Scientist: The target is muconolactone delta-isomerase from Mycetohabitans.

Target sequence: MQFLALSRLRTDRYSDEDFAPLLEDEAQRARTLYIEGSVRQIWYRGDKRGACSILEADSEPAARAMIESLPLVKAGMLELEHLVPLLPYRGFGPR

Starting minibinder: SAELSPEERRLGEEIAARIRDEQSRQQLEIALDNFEEFPPSRREMIRIFISIASRHPRAPSSKLAAAMLLFNATDDPARFARLVEEVLAQ

The two are predicted to dock like this:
């Protein structure tokens, strides 16, 4: 089951100096999730500072737990704005 | 089986250098650098990608990038092999 996760850096409360000490740990956690197949794809957002990811999880609570395991989320510096379950697109089907 | 051979690593690096899309290239580089950490089915898929892409030395960057997206679409090595071959044979 796949989920779209949209997150934002809390640049209203934190600066790059606050983020910097956590960035390597953040990258390592994201790498682990990718290797496991829990994160299928991840991008930086083009509309604001943050990330967009496709998650593979058995449930919405499991998907949320994956995002909440990120060091920046644990620190309150990255906020999950949306977590949306995804369904197959039907428009490519027969007829 | 648990490790990429030196030849497979060299070929994988050459294929990665042909991919202009940064995210697709990054995904292949992660697969090469962390091969031993992947589950067995995904390790097999990484070997399959290297093998098939090596047989298509003139495949354009856009097709290599599209084939890398299939790594995210399935965990079945046989299905992955068929789909990658179809993309790169076009």
């Amino acid at each position: 089951m796949q989920f779209l996760a949209l997150s934002r850096l809390r640049t209203d409360r934190y600066s790059d100096e606050d983020f910097a000490p956590l960035l390597e740990d953040e990258a390592q956690r994201a790498r682990t999730l990718y290797i496991e197949g829990s994160v299928r794809q991840i991008w930086y957002r083009g509309d604001k500072r943050g990330a967009c990811s496709i998650l593979e999880a058995d449930s919405e609570p499991a998907a949320r737990a994956m995002i909440e395991s990120l060091p920046l989320v644990k620190a309150g510096m990255l906020e999950l704005e949306h977590l949306v379950p995804l369904l197959p697109y039907r428009g490519f089907g027969p007829r | 089986s648990a490790e990429l051979s030196p030849e497979e690593r060299r070929l994988g690096e050459e294929i990665a250098a042909r991919i202009r899309d940064e995210q697709s290239r990054q995904q292949l580089e992660i697969a090469l650098d962390n091969f031993e950490e992947f589950p067995p089915s995904r390790r097999e898929m990484i070997r399959i990608f290297i093998s098939i892409a090596s047989r298509h030395p003139r495949a354009p960057s856009s097709k290599l990038a599209a084939a890398m997206l299939l790594f995210n679409a399935t965990d079945d090595p046989a299905r992955f092999a068929r789909l990658v071959e179809e993309v790169l044979a076009q």

All structures and binding effects here come from computation, not from measurement.

In the first trial, what does Q23A/I30W do to the binder?

Colleague: It ranks worse than the starting design, which remains the incumbent. In the binder's second helix, Q23 hydrogen-bonds to the target's W43 and I42 backbone, while I30 rests against the target's Y34. The variant has no reliable placement on the target. Alanine cannot make those side-chain bonds and tryptophan may be too bulky, but their effects cannot be separated.

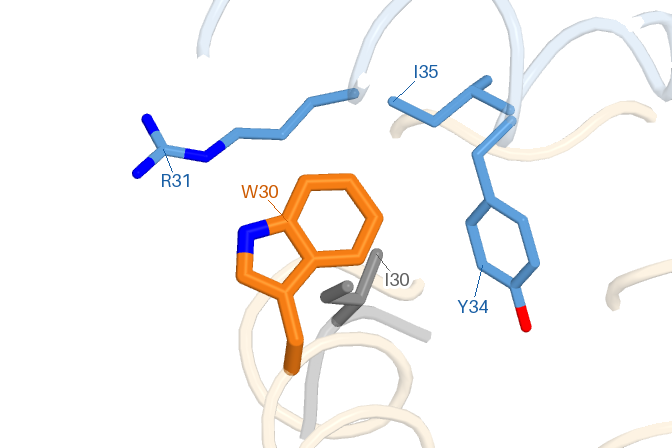
Binder substitution I30W near target R31, Y34 and I35, with the old side chain gray, the new one orange and target residues blue. Only one of the repeated predictions is pictured each time, with dashes for its possible hydrogen bonds; the text goes by what most predictions agree on, which may be fewer bonds.

Scientist: What about I30L alone?

Colleague: That is a predicted gain, and it becomes the incumbent. Leucine keeps the contact with target Y34 and also reaches I35. It branches farther from the backbone than isoleucine, which may fit this hydrophobic patch better. Binder Q23 trades its bond to target W43 for one to Q41, binder Q27 also bonds to Q41, and binder N72 gains a hydrogen bond to Y34.

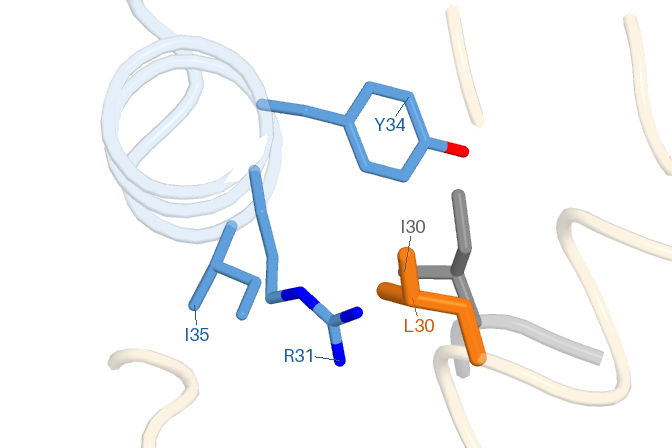
Binder I30L beside target R31, Y34 and I35.

Scientist: How does E37R/R82A fare?

Colleague: It ranks better, so both substitutions carry forward. Binder E37, in the second helix, lies against target I35. Arginine preserves that contact and adds a hydrogen bond to target T32, plausibly because it combines a long aliphatic stem with a donor tip. Position 82, in the fifth helix, makes no lasting target contact either way. R37 is the likelier contributor, though it is not isolated.

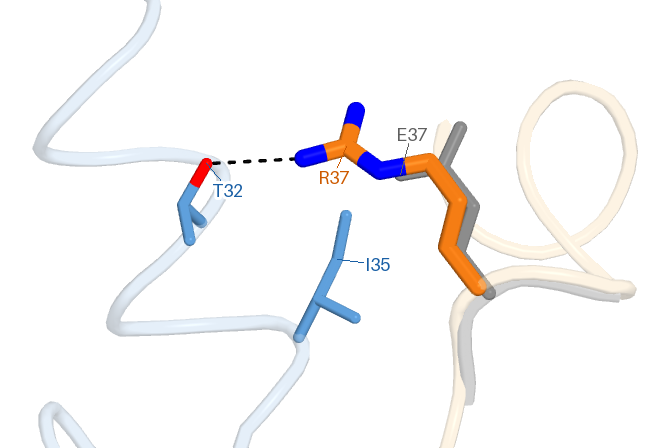
Binder E37R with target T32 and I35.

Scientist: And L30D/T74Q?

Colleague: A large predicted loss, with no dependable bound arrangement. The incumbent's L30 nestles against target R31, Y34 and I35, whereas its loop residue T74 has no persistent target contact. Aspartate probably pays heavily for bringing a charge into a mostly nonpolar patch, although Q74 could contribute.

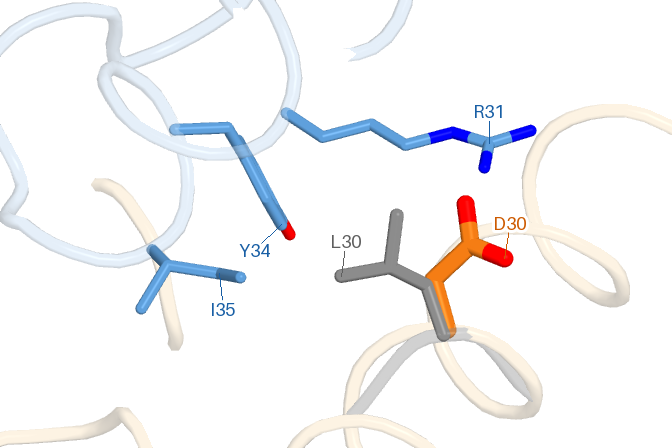
Binder L30D near target R31, Y34 and I35, with the variant overlaid on the earlier design's pose.

Scientist: What happens with L30A?

Colleague: It ranks far worse, and again the complex cannot be placed with confidence. This substitution stands alone, so position 30 itself matters. Alanine is nonpolar and suits a helix, but its methyl group presumably cannot fill the space leucine occupies against target R31, Y34 and I35.

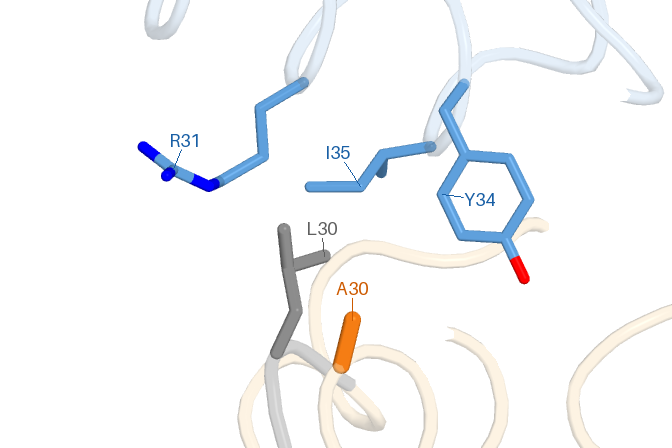
Binder L30A alongside target R31, Y34 and I35.

Scientist: Where does M68P/D75Y land?

Colleague: It is predicted to weaken binding and is dropped. Binder loop residue D75 forms a salt bridge with target R40. Tyrosine gives that up, instead leaning on R40 and hydrogen-bonding to it and to the target's G37 backbone. In the fourth helix, M68 grazes target Y34, while P68 grazes Q41. Binder N72 loses its hold on Y34 and settles against R40. The lost charge pair, helix distortion by proline, or both could outweigh the new contacts.

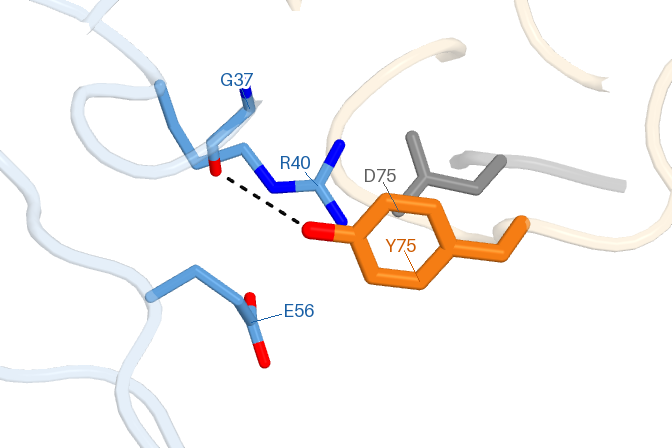
Binder D75Y with target G37, R40 and E56.

Scientist: What is the result for Q23I/N72D?

Colleague: The predicted loss is large, and no credible docking emerges. Binder Q23 hydrogen-bonds to target Q41 and the I42 backbone, which an isoleucine side chain cannot do. N72, in the binder's fourth helix, touches and hydrogen-bonds to target Y34. Aspartate has a similar shape but adds charge and lacks the amide donor. Either change could be responsible.

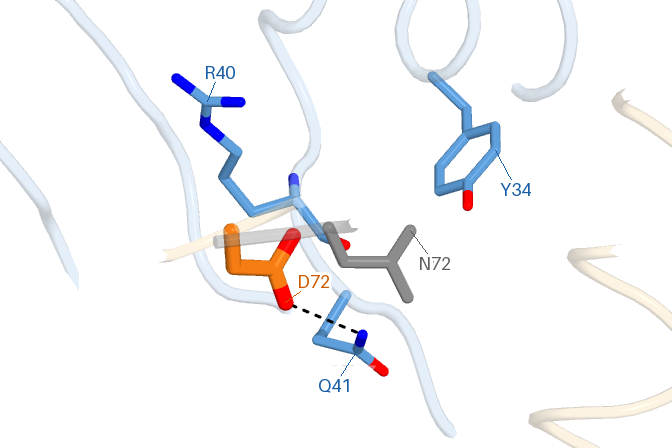
Binder N72D near target Y34, R40 and Q41.

Scientist: How about I46L/S51A?

Colleague: The pair ranks better and joins the incumbent. Both positions lie in the binder's third helix, and neither engages the target steadily before or after, so contacts do not explain the gain. Leucine and alanine generally favor helices more than isoleucine and serine, which might help the fold.

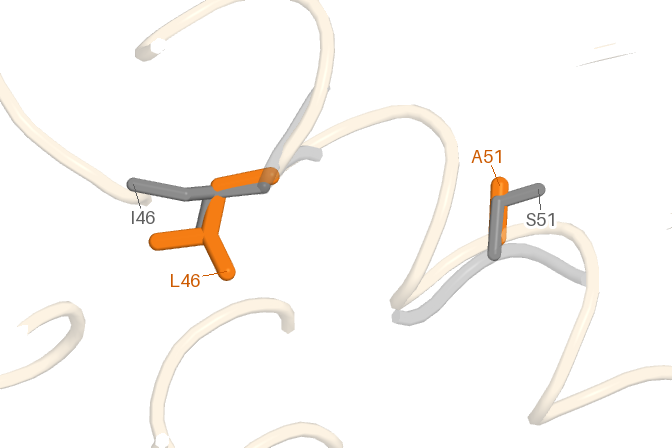
Binder I46L and S51A, with no target residue near enough to draw.

Scientist: What comes of S62E/L69E/A73W?

Colleague: It is predicted to strengthen binding, and all three are kept. In the binder's fourth helix, L69 only brushes target Q41, whereas glutamate hydrogen-bonds to it. In the following loop, A73 has no regular target contact, but tryptophan spreads across R40, Q41 and I54 on the target's strands. Position 62 stays out of the interface. A polar partner for Q41 and a broad ring over the strands both seem useful, though neither is tested alone.

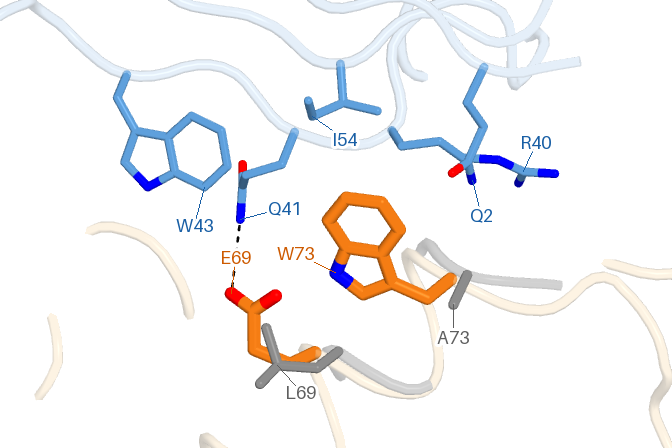
Binder A73W and L69E with target Q2, R40, Q41, W43 and I54.

Scientist: And N72Q/W73R?

Colleague: It ranks far worse, leaving the binding mode uncertain. Glutamine lengthens binder residue 72, perhaps moving its amide out of position for target Y34. Arginine removes the ring that covers target R40, Q41 and I54, and could bring a positive charge beside R40. The trial does not show which matters more.

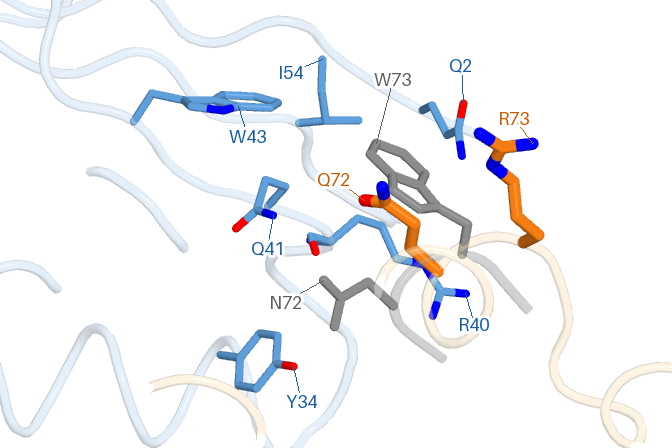
Binder N72Q and W73R near target Q2, Y34, R40, Q41, W43 and I54, superimposed on the earlier design's pose.

Scientist: What does I52L/E86Q/L88F do?

Colleague: It ranks about level, so the incumbent stays. Binder position 52 is in the third helix and 86 and 88 are in the fifth, all without sustained target contact. Elsewhere, binder N72 gains a backbone hydrogen bond with target R40 and W73 loses contact with Q41, with no evident net effect.

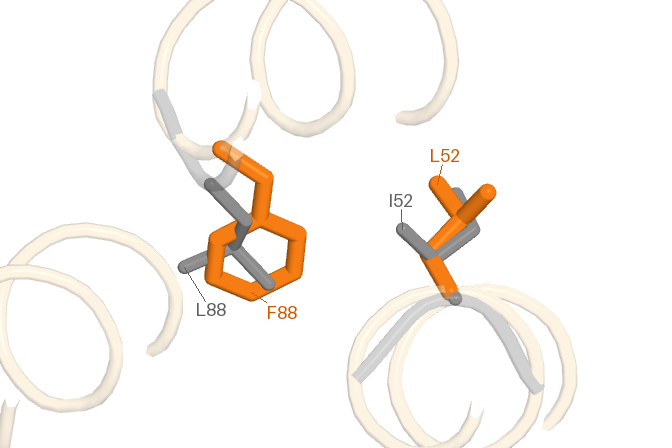
Binder I52L and L88F, with no target residue within drawing range.

Scientist: And just E86Q/L88F?

Colleague: The predicted binding is essentially unchanged, and the pair is left out. Removing a charge and enlarging a hydrophobic side chain in the binder's fifth helix creates no firm link to the target.

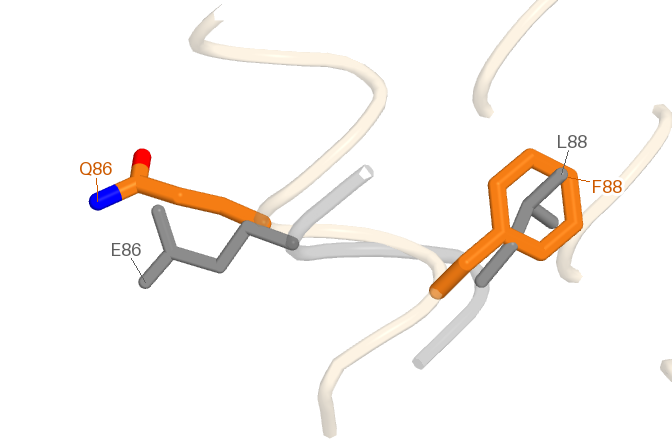
Binder E86Q and L88F, too far from the target for its residues to be drawn.

Scientist: What about I52L by itself?

Colleague: That is also neutral in the ranking and is not kept. Neither isomer holds a target contact. With the previous trial, this argues against a gain and a loss cancelling in the triple substitution.

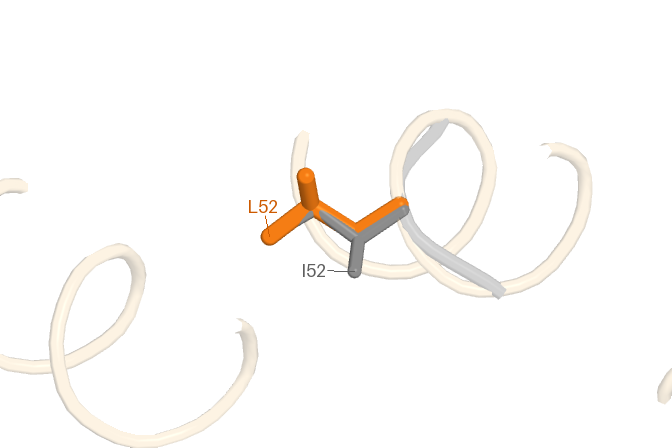
Binder I52L, with no target residue close enough to show.

Scientist: How does F38Y/R42N compare?

Colleague: It is predicted to weaken binding greatly, and no trustworthy complex results. Binder loop residue F38 sits against target I35, and tyrosine adds a hydroxyl that may be unwelcome there. In this incumbent's model, R42 reaches from the third helix to hydrogen-bond with the backbone of target Y34 and I35. Asparagine may be too short for that, but the two effects are confounded.

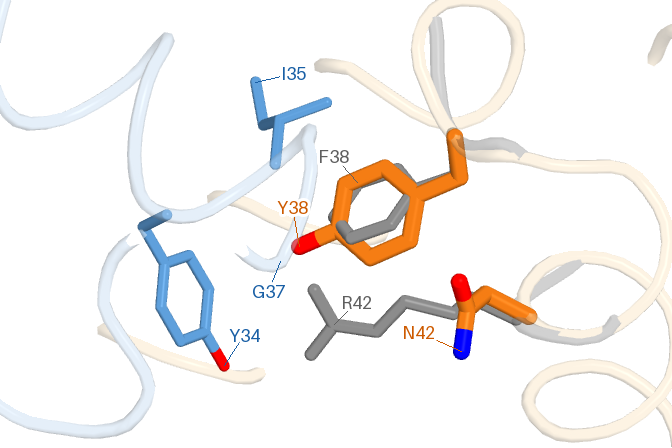
Binder R42N and F38Y near target Y34, I35 and G37, with the variant placed on the earlier design's pose.

Scientist: What do the predictions say about L30R/R42M?

Colleague: A large loss, with no well-defined placement. Arginine puts a positive charge where binder L30 meets target R31 and Y34, inviting repulsion from R31. Methionine at 42 is long but cannot donate arginine's hydrogen bonds to the target backbone. Both positions have featured in other losses, so either could account for this one.

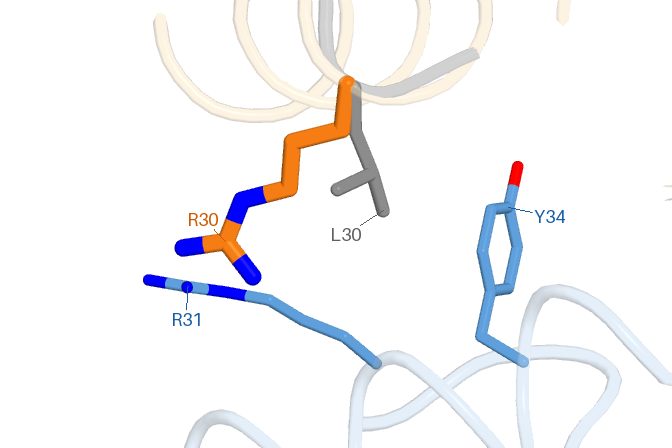
Binder L30R beside target R31 and Y34, overlaid on the earlier design's pose.

Scientist: And R9L/L83R?

Colleague: It gives a predicted gain and becomes the incumbent. Position 9 is in the binder's first helix and 83 in its fifth. Neither has a stable target contact before or after, so the interface offers no explanation.

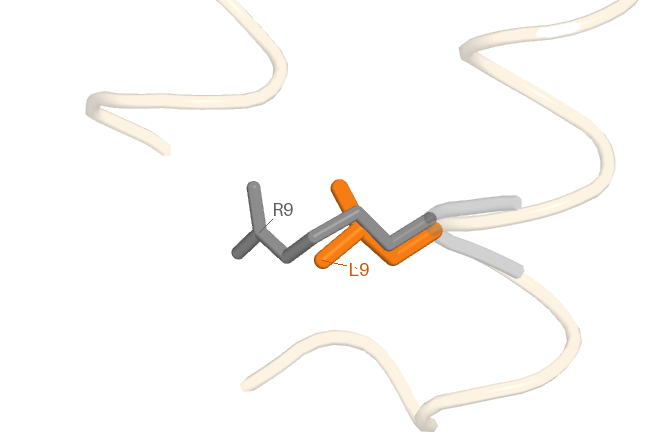
Binder R9L, with no target residue nearby to draw.

Scientist: What happens with Q23N/M68I?

Colleague: It ranks far worse and is set aside. Binder Q23 bonds to the target's I42 backbone, but N23 makes no consistent contact. Isoleucine at 68 loses methionine's faint touch on target Y34, and binder Q27 lets go of both Y34 and Q41. Asparagine keeps the amide but is one carbon shorter, suggesting that reach matters, though I68 may share responsibility.

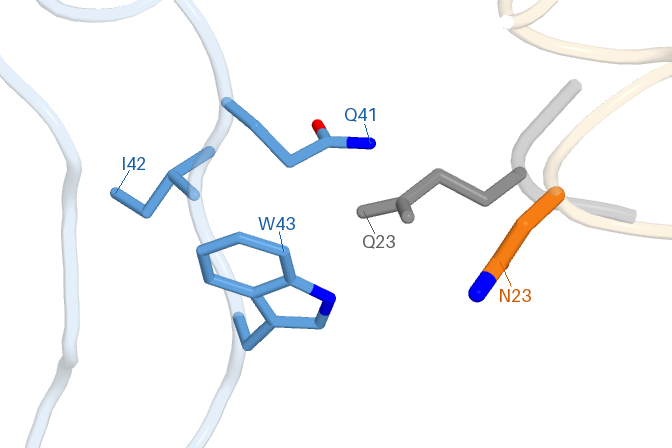
Binder Q23N with target Q41, I42 and W43.

Scientist: How does F38L/E69P turn out?

Colleague: As a large predicted loss, without a convincing bound structure. Leucine offers target I35 less surface than binder F38 does. Proline removes binder E69's hydrogen bond to target Q41 and may distort the fourth helix, so the result cannot establish that 38 must be aromatic.

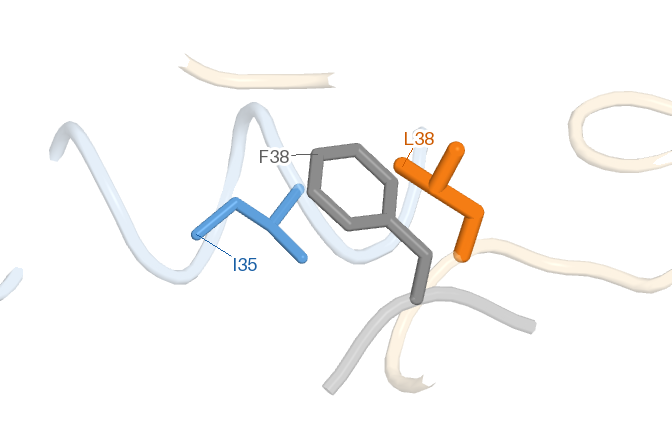
Binder F38L next to target I35.

Scientist: Which design ranks best overall?

Colleague: The incumbent carrying R9L/I30L/E37R/I46L/S51A/S62E/L69E/A73W/R82A/L83R. It ranks far better than the start, and its interface is predicted with confidence.

Final sequence: SAELSPEELRLGEEIAARIRDEQSRQQLELALDNFERFPPSRREMLRIFIAIASRHPRAPSEKLAAAMELFNWTDDPARFAARVEEVLAQ

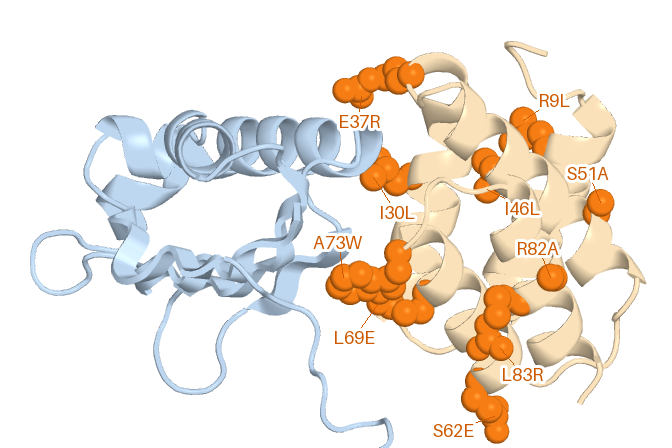
The final complex, with the target pale blue, the binder pale orange and side chains that differ from the start as orange spheres.

Scientist: So what does this target want from a binder?

Colleague: The predictions favor covering the target's helix around R31, Y34 and I35 while engaging its strand from R40 to I42. On the helix, the clearest preference is a medium-sized hydrophobic side chain at binder position 30, with leucine ranking above isoleucine and far above alanine. Binder N34, R37 and F38 surround target I35, R37 bonds to T32, and the N72 amide bonds to Y34.

Along the strand, they favor polar side chains with enough reach: binder Q23 for the I42 backbone, Q27 and E69 for Q41, and acidic D75 for R40. A broad aromatic at 73 covers target R40, Q41 and I54. Binder R42 seems worth keeping, although the final model shows it near the like-charged target R40, and its backbone bonds appear only in some models.

The predictions discourage shrinking or charging position 30, shortening Q23 or removing its amide, replacing N72 or W73, and putting proline in the fourth helix. Apart from the single substitutions at 30, these lessons rest on combined changes or modelled contacts, so they are less certain.